Q: What is the target, and where does the binder sit?

A: The target is the bacterial endoribonuclease YbeY. The site combines hydrophobic side chains from helices, strands and loops with several acidic residues and histidines. All structures and binding effects described here are predicted by computation, not measured at the bench.

Q: The target sequence is: MSVDIMNESDTPVDEVEFVALARHVLDAMFVHPQAELEIRFVTTDVMTELHEQWLDEPGPTDVMSFPIDELRPGTEAEPSDEGMLGAVVLCPEVAAAQAREAGHSAVEEMLLLTTHGILHLLGYDHAEAAEEKEMFDLQRQLLLTFLAGA

The starting 93-residue minibinder is: SDAMVFIALLFIVKDKKLQKEYIKFLKSLGDKKIVKEIIKEFKKYIKEGGSFSKFTKFVVKKIDKLSEEDKKKFYEFIRKVGMEQAKKRIKTR

Predicted starting complex, target first:
Amino acid sequence: MSVDIMNESDTPVDEVEFVALARHVLDAMFVHPQAELEIRFVTTDVMTELHEQWLDEPGPTDVMSFPIDELRPGTEAEPSDEGMLGAVVLCPEVAAAQAREAGHSAVEEMLLLTTHGILHLLGYDHAEAAEEKEMFDLQRQLLLTFLAGA
Amino acid sequence: SDAMVFIALLFIVKDKKLQKEYIKFLKSLGDKKIVKEIIKEFKKYIKEGGSFSKFTKFVVKKIDKLSEEDKKKFYEFIRKVGMEQAKKRIKTR
């Protein structure tokens, strides 16, 4: 198994569901089957520590992505290189607050944020409008197809 | 925090320059027996691979046994690694 999850938060998380989501995204993006991905759920205090200590930004955030080998999506004929994608770190407490404001469940928000974080590890970004549209359209498509097959 | 150690080790295991810096740093610590164990397990992971999570849990367990002076040095090294790598590589929403 190339996906490893660790819940270090105080919020219960269905790890099986998040492994399934991660596998879905990686397969759809033609990432090498042996590529490694780490997912961590952390408390608000730990997320604040990471955010402040390494990005010099106050308070927590909802998700942080730590790309390692800078892998990129493959194609059906030519999967990505094998390697360490990196880590996606999520804060369930922040996600729950955002979900309440957005009018959907905390689990839906965390699935969205995990998908978002994995796409960042694969080199997607949203600094410019065209980039943003491509990334968010793909993110929506991946989440919708995951939920339809679940 | 354990998460900071975890993330810094991700950067270290994938960068040969950081691997050398990490081993050199560990050898500078005073708790020689604990340091030898950390270095041995690190070299084993680099050579053989395996569960990154188990590897990092081993490291965290060993650093808890370091003197307070060596713990401070360890977390300072980890923080510096993260600061150097994070601004180039970390993404948020």

The first round mutates the binder from I to A at position 90 and T to V at position 92. What happens?

A: The pair is predicted to be beneficial and becomes the reference, the design that further mutations build on. In the binder's tail, A90 keeps target L55 and F66 but gives up W54 and M64. V92 trades a backbone hydrogen bond to target H120 for packing against T61. The tail may settle more easily, but neither mutation can be credited alone.

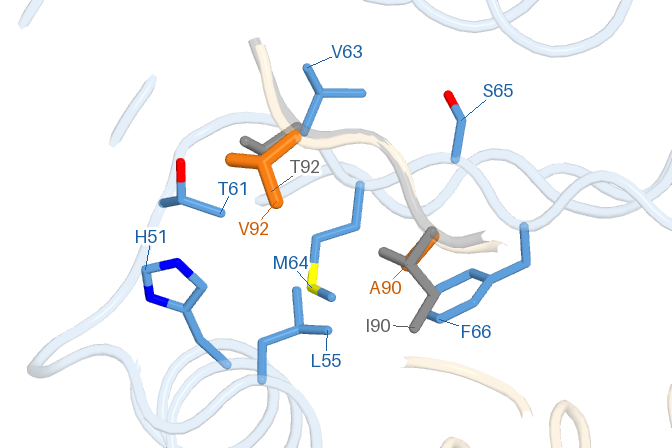
I to A at 90 and T to V at 92 near target L55, T61 and F66, with old side chains gray, new ones orange and target residues blue. These views use one predicted model apiece and draw its polar contacts as dashes; the text follows the consensus of the predictions, so the two can differ.

Q: What about A to S at position 8, F to Y at 11 and A to S at 86?

A: They are predicted to be neutral, so the reference stays. Position 8 still only grazes target W54. Binder Y11 and S86 both lose target F66 while keeping I68 and W54, respectively. The added hydroxyls seem tolerated together.

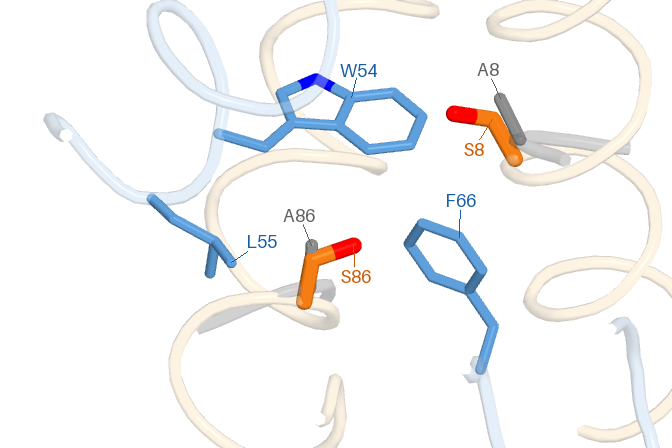
A to S at 8 and 86, with target W54, L55 and F66.

Q: And A to E at position 90 with K to R at 91?

A: This variant underperforms in silico. E90 keeps alanine's contacts but puts a charge beside hydrophobic target L55 and F66. R91 loses lysine's salt bridge to target D125 and approaches the positive target R72, while binder R93 loses its bridge to target E109. Poorer charge matching is a plausible cause.

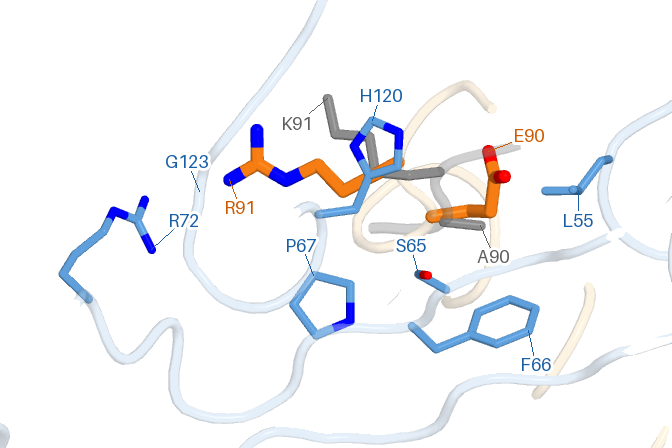
A to E at 90 and K to R at 91, with target L55, F66, R72 and H120.

Q: How do D to N at position 2 and R to Y at 89 fare?

A: They are computed to be about neutral and are not kept. N2 removes a like-charge pairing with target E8. Y89 rests against target P67, giving up arginine's hydrogen bonds to the backbone of P67 and I68. A gain and a loss may cancel.

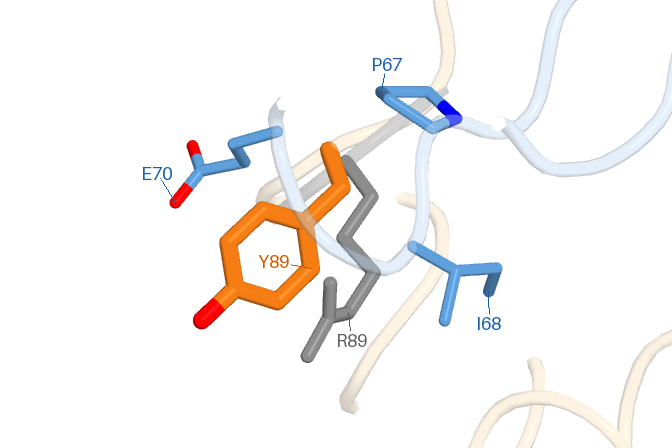
R to Y at 89, with target P67, I68 and E70.

Q: What comes of A to N at position 3, K to M at 91 and R to Y at 93?

A: The set is predicted to be strongly deleterious, and the binder cannot be placed reliably. In the reference, A3 makes little contact, whereas K91 forms a salt bridge with target D125, and R93 with target D62 and E109. Removing both positive charges may release the tail from this acidic region.

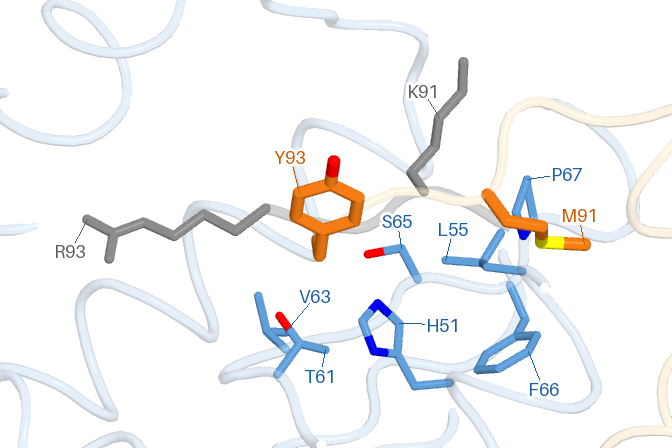
K to M at 91 and R to Y at 93, with target T61, S65 and F66.

Q: Take S to Y at position 1, I to D at 7 and R to N at 79. What is the result?

A: That round underperforms badly in silico, with no dependable binding geometry. The reference has hydrogen bonds from S1 to target E49 and from R79 to target W54, and I7 nestles against target W54 and F66. Burying aspartate against those rings is probably costly, though the other mutations may contribute.

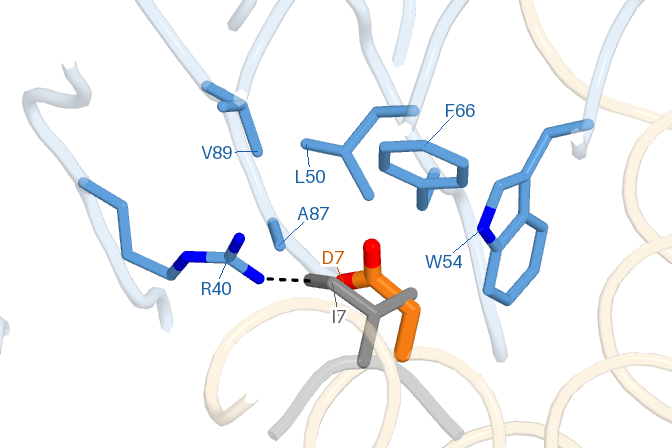
I to D at 7, with target L50, W54 and F66.

Q: What about I to W at position 7, S to E at 53 and R to E at 89?

A: These are computed to be highly unfavorable, leaving the new contacts uncertain. Tryptophan may be too large for isoleucine's space. Binder S53 donates or accepts a hydrogen bond with target D4, which glutamate could repel, and E89 cannot donate arginine's bonds to the target backbone.

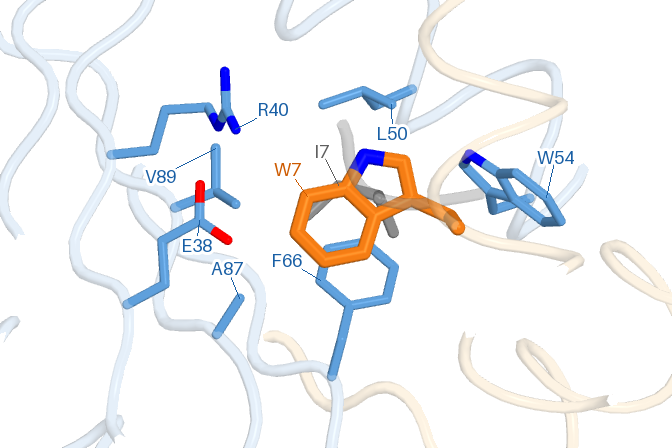
I to W at 7, with target R40, W54 and F66.

Q: And I to W at position 7 with R to M at 93?

A: The pair also underperforms severely in silico, without a trustworthy pose. Crowding at target W54 and F66 could be responsible, as could losing the salt bridges to target D62 and E109.

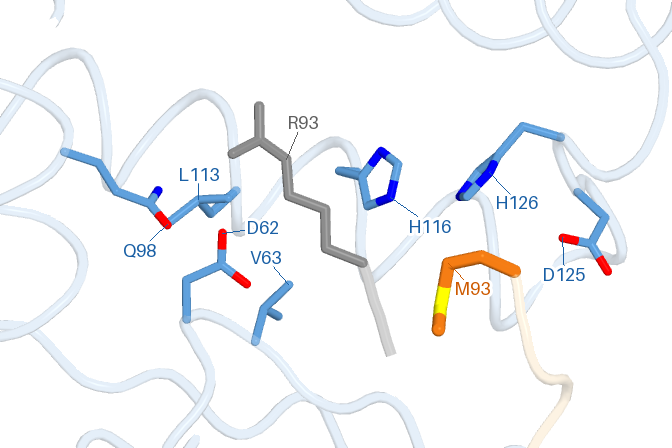
R to M at 93, laid onto the reference pose near target D62, L113 and H116.

Q: How do S to A at position 1 and A to L at 86 compare?

A: They are predicted to be strongly deleterious. A1 reaches target E49 through a backbone hydrogen bond, having lost serine's hydroxyl. L86 still meets target W54 and F66, but binder F11 loses target F66 and binder A90 loses target L55. The larger leucine may displace its neighbors.

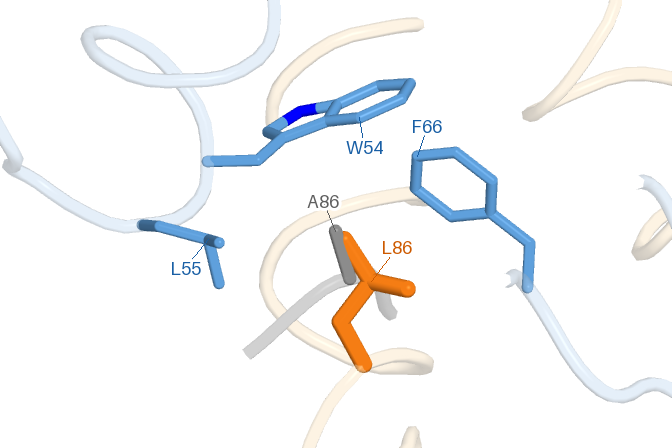
A to L at 86, with target W54, L55 and F66.

Q: What follows from M to Y at position 4 and K to M at 14?

A: The combination is computed to be very unfavorable, and no reliable complex emerges. Flexible M4 lies along target E49, L50, Q53 and W54, where a rigid ring may fit poorly. M14 also cannot preserve lysine's salt bridge to target D69.

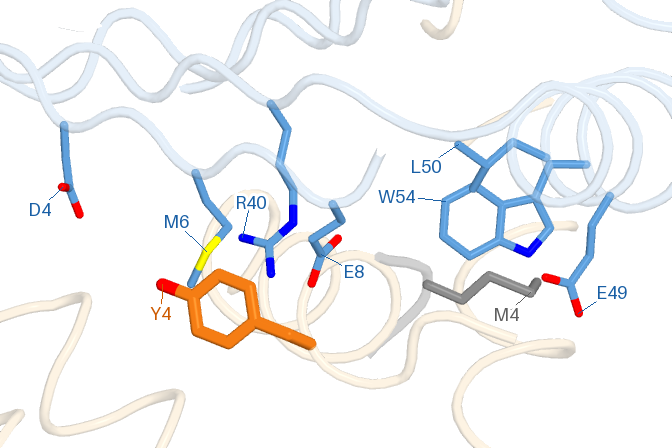
M to Y at 4, laid onto the reference pose near target E49, L50 and W54.

Q: And M to F at position 4 with R to K at 89?

A: This design underperforms in silico. F4 loses target Q53, and binder S1 loses its hydrogen bond to target E49. K89 only brushes target S65 and P67, without arginine's backbone bonds. Either mutation could account for the decline.

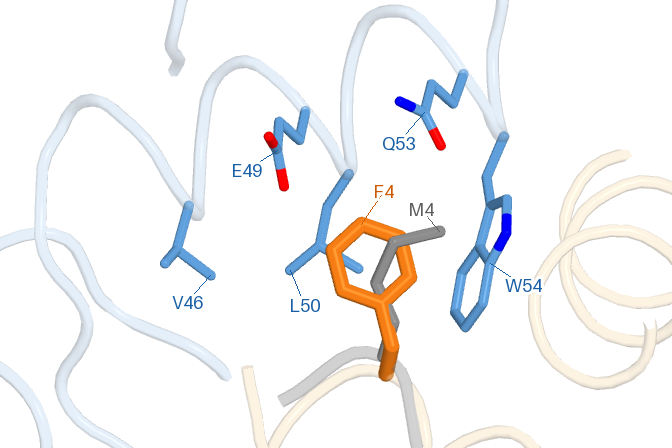
M to F at 4, with target E49, L50, Q53 and W54.

Q: What about F to I at position 52, R to K at 79 and M to D at 83?

A: The trio outperforms the reference in silico and replaces it. I52 keeps the contact with target E38. K79 retains a backbone hydrogen bond with target W54 and adds packing against Q53. D83 exchanges packing on target W54 for a hydrogen bond to Q53. Engaging that glutamine's amide may help, though the tail also shifts, regaining its bond to target H120 and losing contacts with L55 and P67.

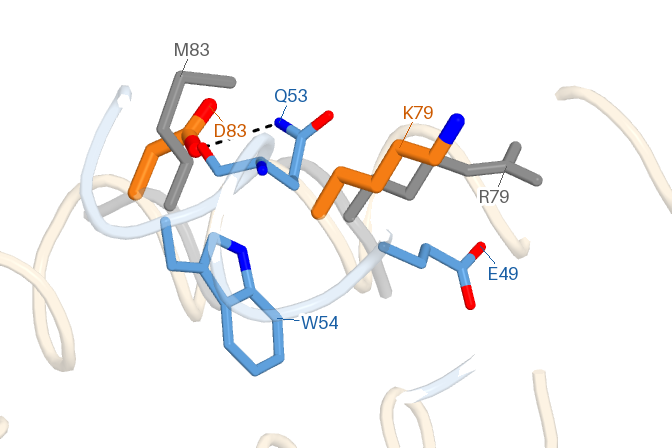
R to K at 79 and M to D at 83, with target E49, Q53 and W54.

Q: How do L to F at position 10, G to A at 82 and K to R at 87 fare?

A: They are predicted to be severely deleterious, with the binder's placement unresolved. In the reference, L10 sits against target I68 and M84, G82 skims target W54, and K87 pairs with target D56. Each replacement is larger, so crowding is possible.

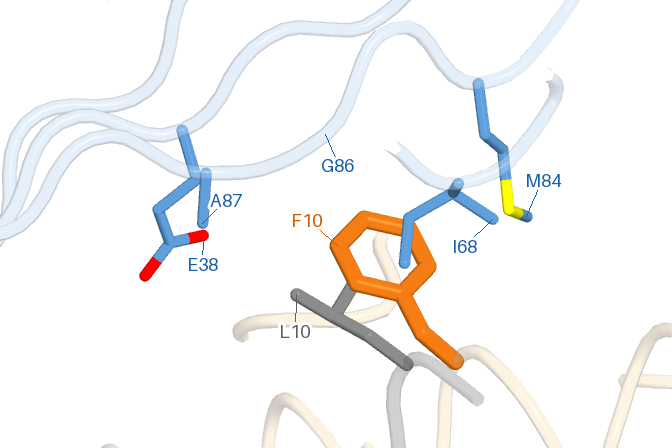
L to F at 10, with target E38, I68 and M84.

Q: What happens with S to M at position 1, F to Y at 6 and R to M at 93?

A: The result is computed to be unfavorable. M1 loses the hydrogen bond to target E49, while Y6 keeps target E38 and R40. M93 still lies against target D62, L113 and H116 but forms no salt bridges, suggesting that charge matters here as well as shape.

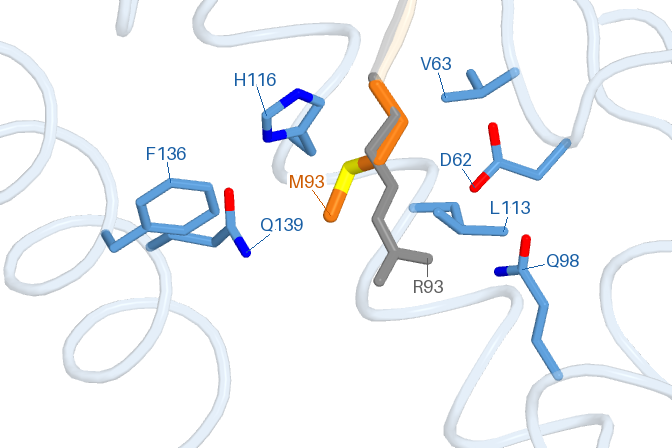
R to M at 93, with target D62, L113 and H116.

Q: And L to E at position 10 with A to S at 86?

A: In silico, the pair underperforms by a wide margin. E10 stays against hydrophobic target I68 and M84 and brings its charge near target E38. S86 loses target F66, and binder K79 and D83 lose target Q53. Since S86 also appears in a neutral round, glutamate is the likelier cause.

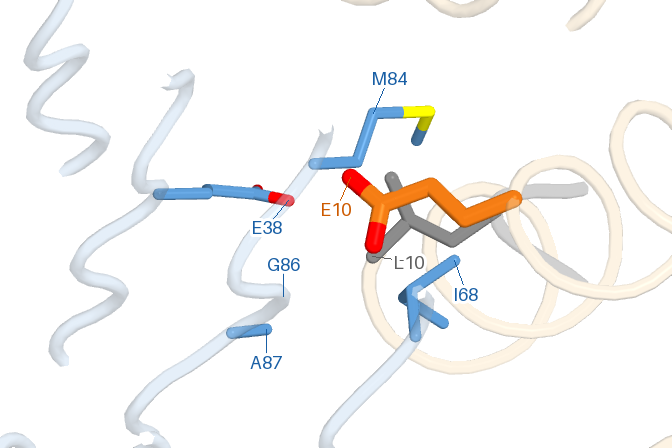
L to E at 10, with target E38, I68 and M84.

Q: Which design comes out best?

A: The one combining I to A at 90, T to V at 92, F to I at 52, R to K at 79 and M to D at 83. It far outperforms the start in silico, with a confidently predicted interface.

Its sequence is: SDAMVFIALLFIVKDKKLQKEYIKFLKSLGDKKIVKEIIKEFKKYIKEGGSISKFTKFVVKKIDKLSEEDKKKFYEFIKKVGDEQAKKRAKVR

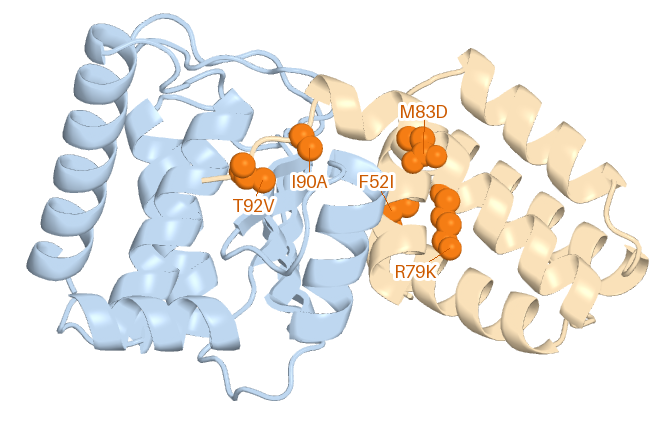
The final complex, with the target pale blue, the binder pale orange and side chains that differ from the start as orange spheres.

Q: What does this target want from a binder?

A: The predictions favor a hydrophobic face on the binder's first helix, with M4, I7, L10 and F11 covering target L50, W54, F66, I68 and M84. They favor small residues at binder positions 86 and 90, and polar partners for target Q53 at 79 and 83. They also favor positive binder residues opposite target acids: K14 at D69, K91 at D125, and R93 at D62 and E109.

They disfavor acids or large rings at binder positions 7 and 10, aromatics at 4, extra bulk at 86, and removing the tail's positive charges. Because every round combines mutations, these preferences for individual positions remain inferences.